# Editing a minibinder against acyl carrier protein

The target was the acyl carrier protein of Lactobacillus acidophilus.

Target sequence: MSEEEIFNKIKDLIADNFEVDKDSITENTNFMNDLDADSIDLVEFILQLEDEFGAEIPDDEAEKIKTVGDAVSYIKSHQG

Starting binder: SNAAEIRSFKRNLPKLERQVDPKNPEGVAALKKLQDALAATPDDADSRQAVITILNIIYELARKIKAYKAKLAQ

All structures and binding changes here were predicted by computer, and none was measured in the lab.

## Binder helix 3 and target Val43

The first mutant was p.Ala62Leu, in binder helix 3, where the alanine only grazed target Val43 and Leu47. My read on the prediction was a probable loss in affinity, so the starting design remained the parent, meaning the best design so far. The leucine did rest against target Leu47, and a few contacts formed elsewhere, but binder Lys15 lost its salt bridge to target Asp41, and binder Leu16 and Ile58 came off target Ile40 and Val43, respectively. The extra bulk may have shifted how the binder sat.

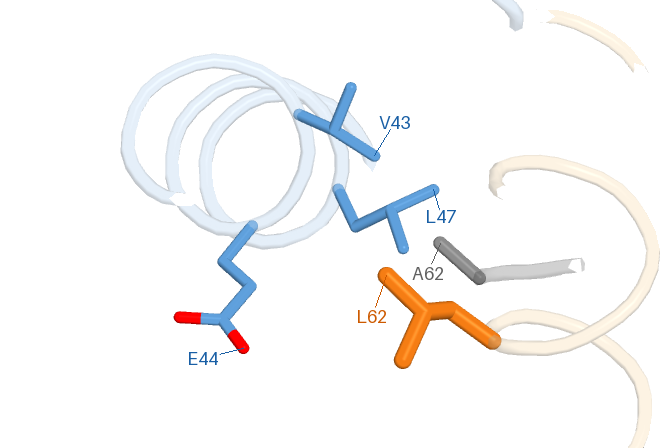
The p.Ala62Leu site, with the old side chain in gray, the new one in orange, and target Val43, Glu44 and Leu47 in blue. These views use one predicted model apiece and draw its polar contacts as dashes; the discussion ignores those that don't recur across predictions.

Next, p.Tyr59Lys replaced a helix 3 ring that lay against target Val43, Ile46, Asp59 and Ala62. The predicted consequence for complex formation was a large loss. No reliable bound arrangement emerged. In these surroundings, a slender, charged lysine probably left bare the mostly hydrophobic patch that the ring had covered.

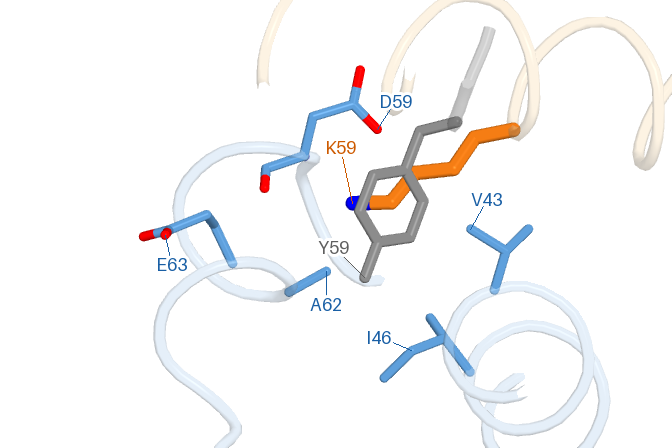
The p.Tyr59Lys edit among target Val43, Ile46, Asp59, Ala62 and Glu63.

## Binder helix 1 and the target stretch from Asp38 to Glu44

The edit p.Phe9Tyr added a hydroxyl to a helix 1 ring resting on target Ser39. The computed outcome was no real change in binding, and the edit was not kept. The tyrosine held the same contact, which likely explained the tie, although binder Asn12 slipped off target Ile40.

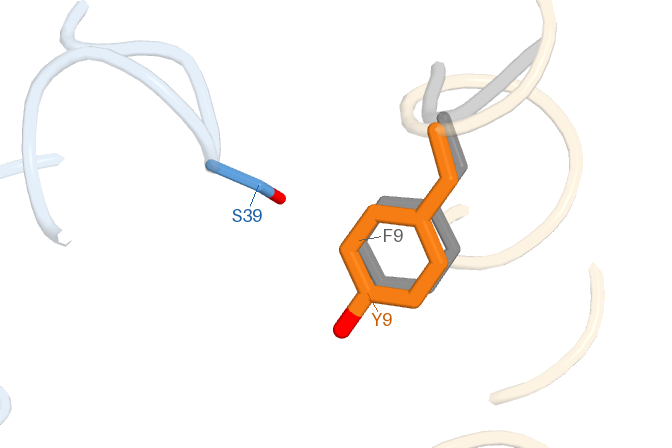
The p.Phe9Tyr edit beside target Ser39.

The mutant p.Lys15Met/p.Leu16Met/p.Glu60Asn/p.Arg63Tyr spanned helices 1 and 3. Binder Lys15 and Leu16 had touched target Ile40, with the lysine also pairing with target Asp41, while binder Glu60 had no steady partner. Binder Arg63 had lain against target Leu47, formed salt bridges with target Glu50 and Asp59, and hydrogen-bonded to the backbone of target Ile57. Under these edits, predicted affinity moved sharply downward. The binder could not be placed with confidence. Removing positive charges that faced an acidic surface was a plausible cause, but no single edit could be blamed.

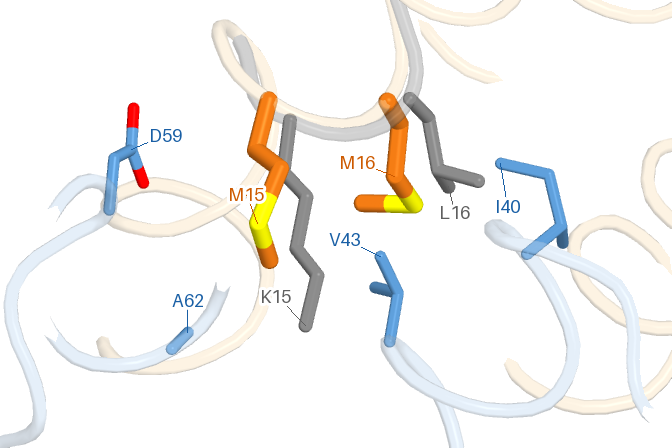
The p.Lys15Met/p.Leu16Met edits near target Ile40, Val43, Asp59 and Ala62, with the old binder laid onto the new pose.

With p.Phe9Gln, the ring on target Ser39 became a flexible polar amide. I read the prediction as a probable large loss in affinity. There was no trustworthy complex to inspect, but since tyrosine had been tolerated, the position seemed to need a broad aromatic surface.

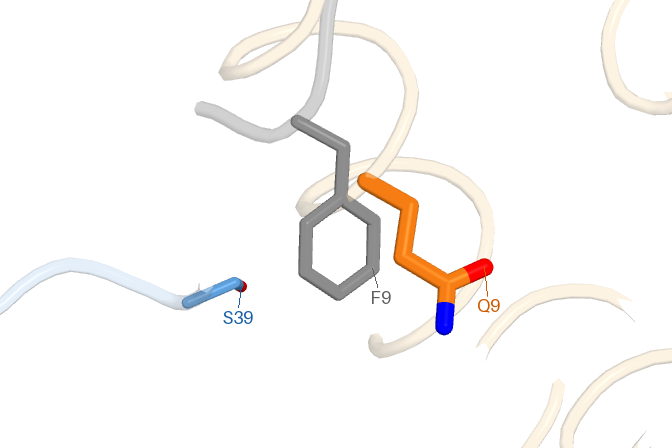
The p.Phe9Gln edit beside target Ser39.

The edit p.Gln19Asn shortened a helix 1 side chain that just reached target Glu44. It made no real difference to modelled complex formation, and the parent stayed. The asparagine had no lasting contact, binder Lys15 switched its salt bridge from target Asp41 to Glu44, and binder Leu16 and Ile58 lost some packing. In this parent, the glutamine apparently contributed little.

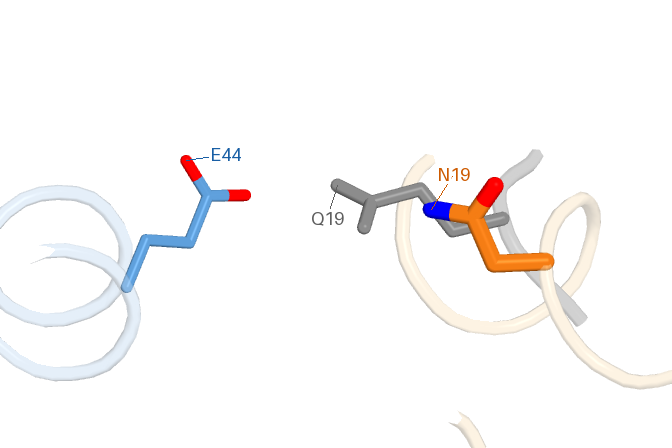
The p.Gln19Asn edit near target Glu44.

In p.Ser8Asp, a carboxylate replaced a helix 1 hydroxyl that only brushed target Asp38. The predicted outcome was a gain in binding, and this mutant became the parent. Binder Asp8 sat against target Asp38 and hydrogen-bonded to the backbone and side chain of target Ser39. An added acid can suit even an acidic target, because backbone amides at the start of a helix are good partners for a carboxylate. That probably outweighed binder Asn12 leaving target Ile40 and binder Lys66 losing its hydrogen bond to the backbone of target Leu47.

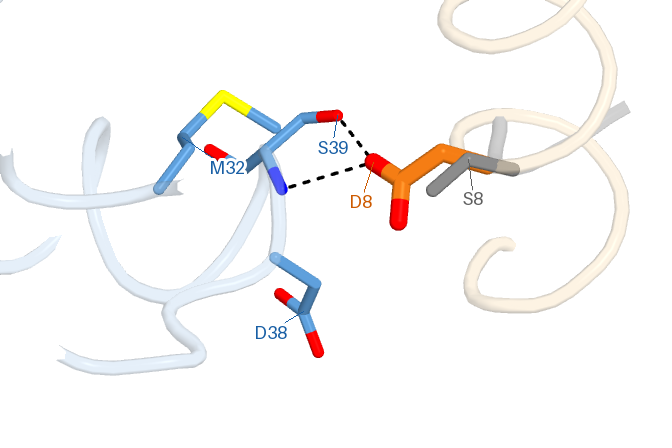
The p.Ser8Asp edit with target Met32, Asp38 and Ser39.

Then p.Asp8Lys reversed the charge of the residue now bonded to target Ser39. With this edit, computed affinity fell steeply. The prediction did not settle on a binding mode. Lysine might have looked like a match for target Asp38, but its side chain cannot accept hydrogen bonds, which seemed to matter more here than complementary charge.

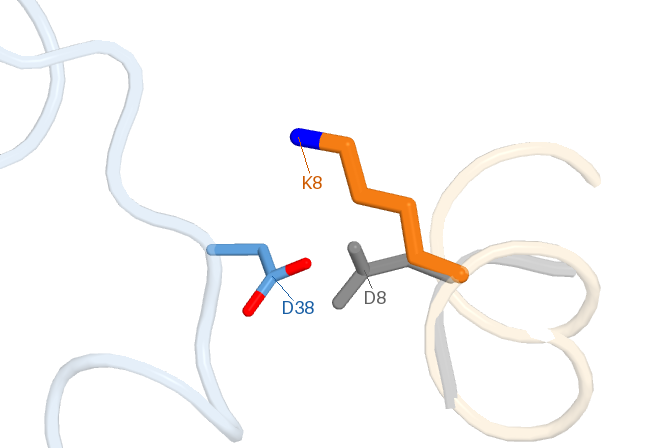
The p.Asp8Lys edit near target Asp38, with the old binder superimposed on the new pose.

The edit p.Lys15Tyr changed a residue that, in this parent, formed salt bridges with target Asp38 and Asp41 and leaned on target Ile40. My read on the model was probably no real difference, and lysine was retained. The tyrosine still touched target Ile40 and hydrogen-bonded to target Glu44, while binder Asn12 gained a hydrogen bond to target Asp38. These contacts may have made up for the missing salt bridges.

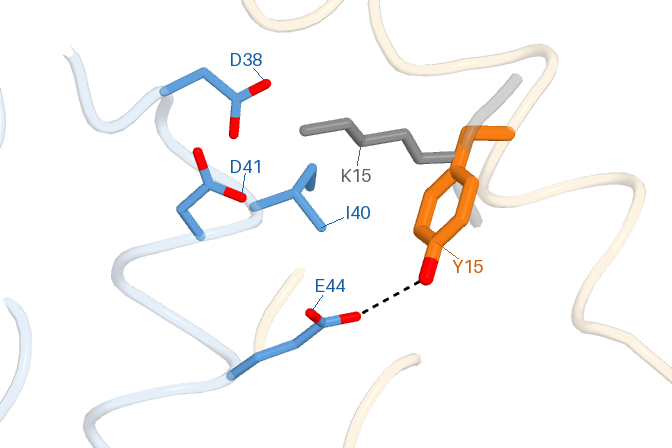
The p.Lys15Tyr edit with target Asp38, Ile40, Asp41 and Glu44.

Next door, p.Leu16Asn put a polar group of similar size where leucine met target Ile40. The expected consequence for complex formation was a heavy loss. No dependable docking was found. Target Ile40 probably needed a hydrophobic neighbour, since burying an amide costs it its water, and the leucine may also have supported the binder's own fold.

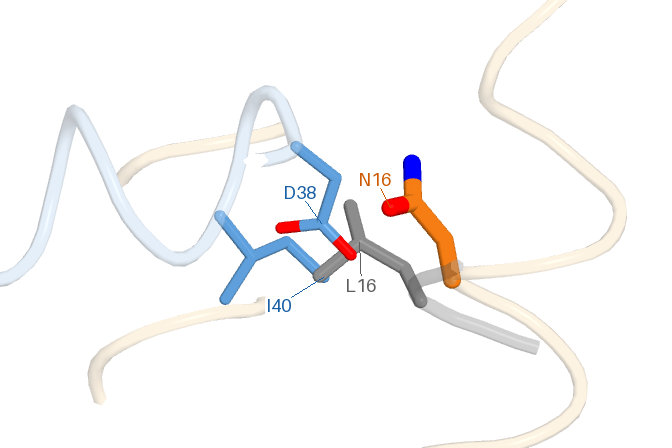
The p.Leu16Asn edit near target Asp38 and Ile40, with the old binder overlaid on the new pose.

The mutant p.Gln19Ser altered a glutamine that now hydrogen-bonded to target Glu44. The modelled outcome was a loss of binding. Serine made no steady contact, and binder Ile58 came away from target Ile40. Serine was likely too short to keep the bond, whereas the earlier asparagine had been tried in a parent with no such bond to lose.

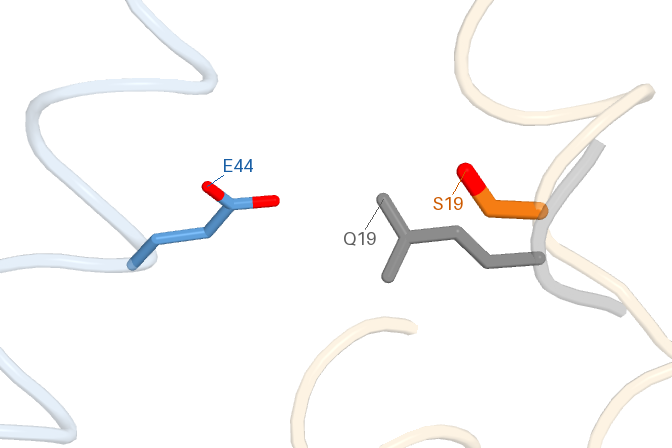
The p.Gln19Ser edit near target Glu44.

## Binder helix 3 and target Asp59 and Asp60

The edit p.Tyr59Phe removed only the hydroxyl from the ring covering target Val43, Ile46, Asp59 and Ala62. Under it, predicted affinity moved downward. Phenylalanine kept those contacts and added target Leu47, but binder Arg63 lost its salt bridge to target Asp59 and binder Leu55 left target Glu63. A polar tip may have suited this border between hydrophobic and acidic surface, although the hydroxyl had shown no hydrogen bond to the target.

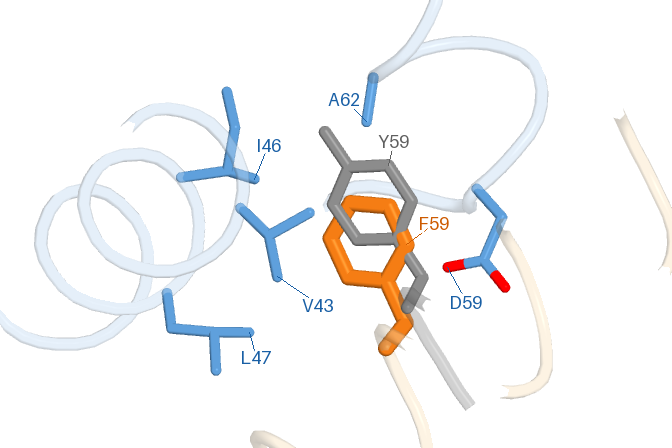
The p.Tyr59Phe edit among target Val43, Ile46, Leu47, Asp59 and Ala62.

One helical turn away, p.Asn56Lys put a positive charge where asparagine had skimmed target Asp59. I took the prediction to mean probably no real change in affinity, so the parent stood. The lysine formed a salt bridge with target Asp60. Exposed ion pairs often gain little over contact with water, which may have been the case here.

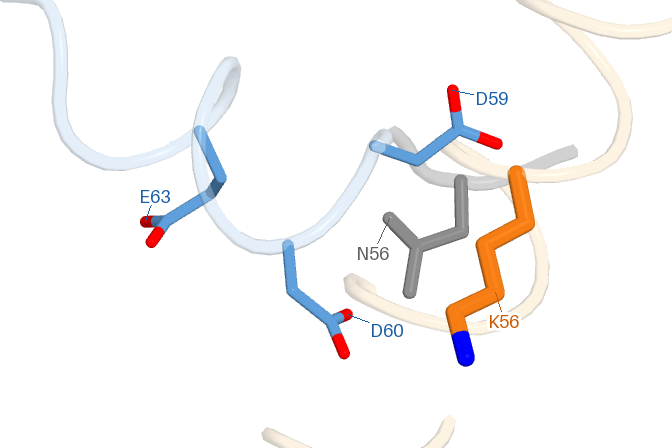
The p.Asn56Lys edit with target Asp59, Asp60 and Glu63.

## Around target Ser39

The edit p.Phe9Tyr came up again, now in the parent carrying Asp8, where the phenylalanine still rested on target Ser39. The computed outcome was a gain in binding, and Tyr9 was carried forward with Asp8. The ring kept its contact, and binder Lys66 regained its hydrogen bond to the backbone of target Leu47. The local contacts did not explain the gain, but the contrast with the earlier tie suggested that the neighbouring aspartate mattered.

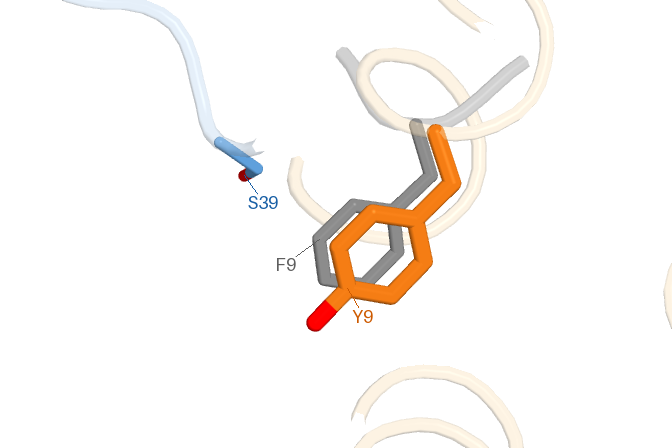
The p.Phe9Tyr edit next to target Ser39.

Then p.Tyr9Ser kept a hydroxyl but removed the ring lying on target Ser39. For complex formation, the predicted consequence was a large loss. The bound structure was too uncertain to interpret. As with glutamine, a polar group apparently could not stand in for the aromatic ring.

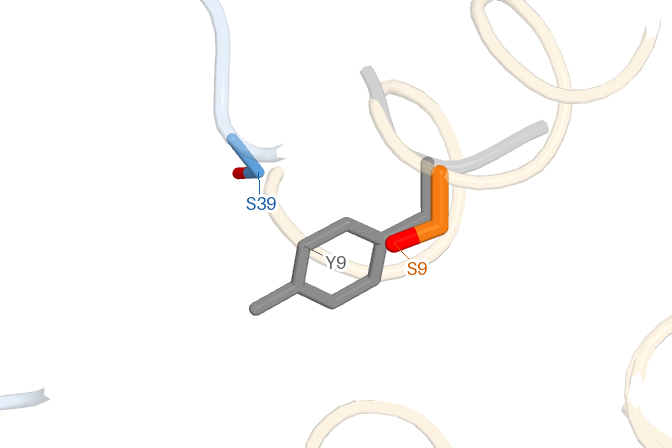
The p.Tyr9Ser edit next to target Ser39.

The edit p.Asn12Tyr enlarged a helix 1 residue that sat against target Asp38. With it, modelled affinity dropped a long way. The tyrosine hydrogen-bonded to target Asp38 and touched target Ile40 as well, yet binder Asp8 lost its hydrogen bonds to target Ser39, and binder Lys15 lost its salt bridge to target Asp38. The ring seemed to gain its own contacts by displacing more valuable ones.

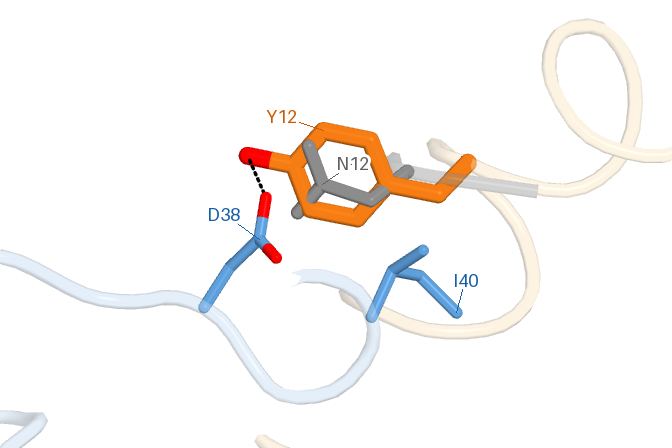
The p.Asn12Tyr edit with target Asp38 and Ile40.

## The target surface between Val43 and Glu63

The next mutant was p.Ala40Arg/p.Leu55Ile/p.Ile58Val/p.Tyr59Lys. Binder Ala40, in helix 2, had no steady target contact. In helix 3, Leu55 had touched target Glu63, Ile58 had met target Ile40 and Val43, and Tyr59 had covered target Val43, Ile46, Asp59 and Ala62. My read on the prediction was a probable large gain in affinity, and the whole set passed into the new parent.

Binder Ile55 now lay against target Val43, Asp59, Ala62 and Glu63, much of the tyrosine's former patch. Binder Lys59 ran along target Leu47, formed salt bridges with target Glu50 and Asp59, and hydrogen-bonded to the backbone of target Ile57, taking over the Asp59 and Ile57 contacts from binder Arg63. Binder Val58 kept target Val43, while binder Arg40 found no partner. In helix 1, binder Glu5 paired with target Lys66, though it also neared target Glu63, and binder Gln19 lost its bond to target Glu44.

Lys59 alone had been strongly unfavorable in the starting design. My inference was that Ile55 now covered the hydrophobic patch, freeing the lysine to serve the acidic rim, but no mutant isolated any edit's share of the gain.

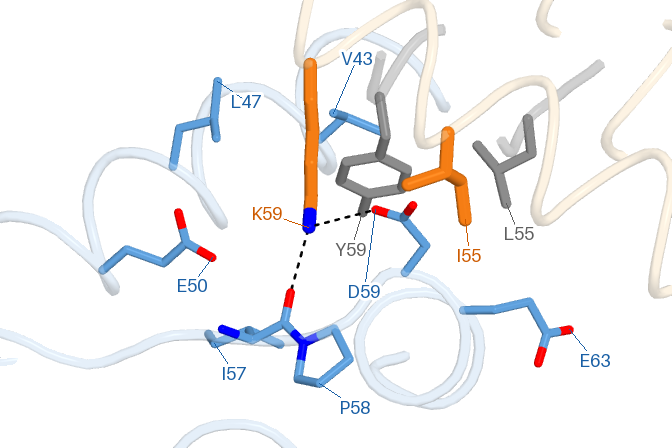
The p.Leu55Ile/p.Tyr59Lys edits with target Val43, Leu47, Glu50, Ile57, Pro58, Asp59 and Glu63.

## The ends of the helix 1 contact

In p.Asp8Met, a hydrophobic chain replaced the carboxylate that hydrogen-bonded to target Ser39 while sitting close to the like charge of target Asp38. The computed consequence for complex formation was a large loss. Methionine reached target Met32 but gave up those hydrogen bonds. Binder Tyr9 also came off target Val43, and binder Arg48 and Ile52 stopped packing against target Glu63. The aspartate's bonds were probably worth more than relief from the repulsion.

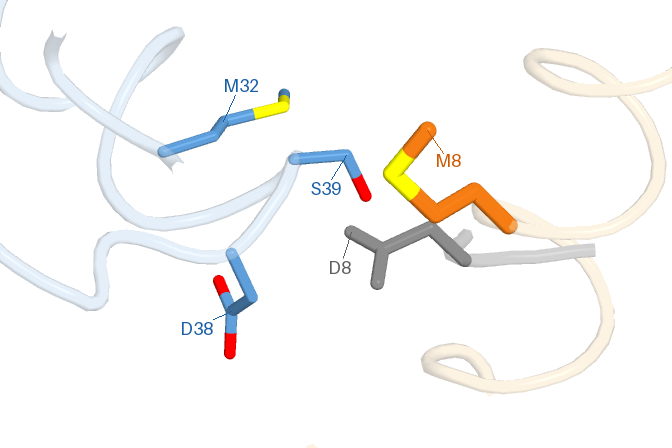
The p.Asp8Met edit with target Met32, Asp38 and Ser39.

The edit p.Gln19His replaced a glutamine that once again made only glancing contact with target Glu44. The predicted outcome was no real change in binding, and the parent was kept. Histidine found no steady partner, which fitted the idea that this position mattered only when it held a hydrogen bond.

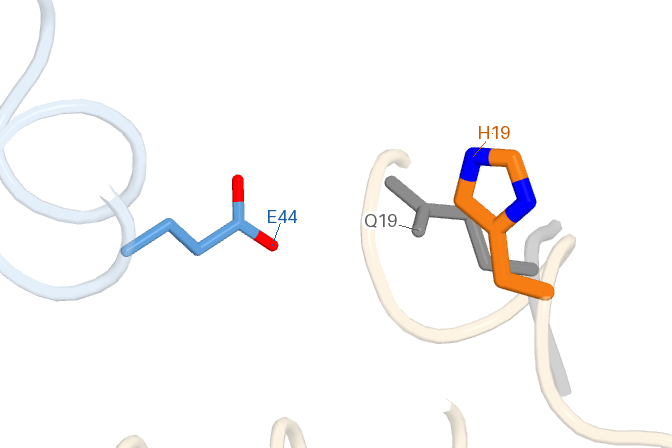
The p.Gln19His edit near target Glu44.

## The whole interface

The best design carried p.Ser8Asp/p.Phe9Tyr/p.Ala40Arg/p.Leu55Ile/p.Ile58Val/p.Tyr59Lys and was predicted to bind far better than the start, with a confidently modelled interface.

Final binder: SNAAEIRDYKRNLPKLERQVDPKNPEGVAALKKLQDALARTPDDADSRQAVITIINIVKELARKIKAYKAKLAQ

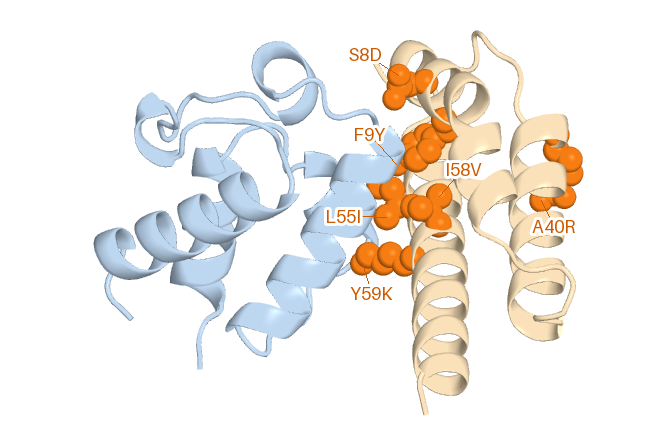
The final complex, with the target in pale blue, the binder in pale orange and side chains that differ from the start as orange spheres.

On binder helix 1, the predictions favored aspartate at position 8 to accept hydrogen bonds from target Ser39, and an aromatic ring at 9, preferably tyrosine once Asp8 was present. They also favored the compact Asn12 beside target Asp38 and the hydrophobic Leu16 against target Ile40. Binder position 15 tolerated tyrosine, and 19 tolerated change when it was not bonded to target Glu44.

On binder helix 3, they favored hydrophobic cover over target Val43 and Ala62, bordered by positive charges. In the final design, binder Ile55 and Val58 supplied the cover, while binder Lys59, Arg63 and Lys66 met the acidic rim of target Glu50, Asp51 and Asp59. Binder Arg48 and Ile52 extended the interface to target Glu63, though neither was varied.

The things to avoid in the binder, going by these predictions, were lysine or methionine at 8, loss of the ring at 9, bulk at 12 or 62, a polar residue at 16, and removal of Tyr59 with nothing else to cover its patch. A new contact was worth having only if it did not cost the binder more valuable ones elsewhere.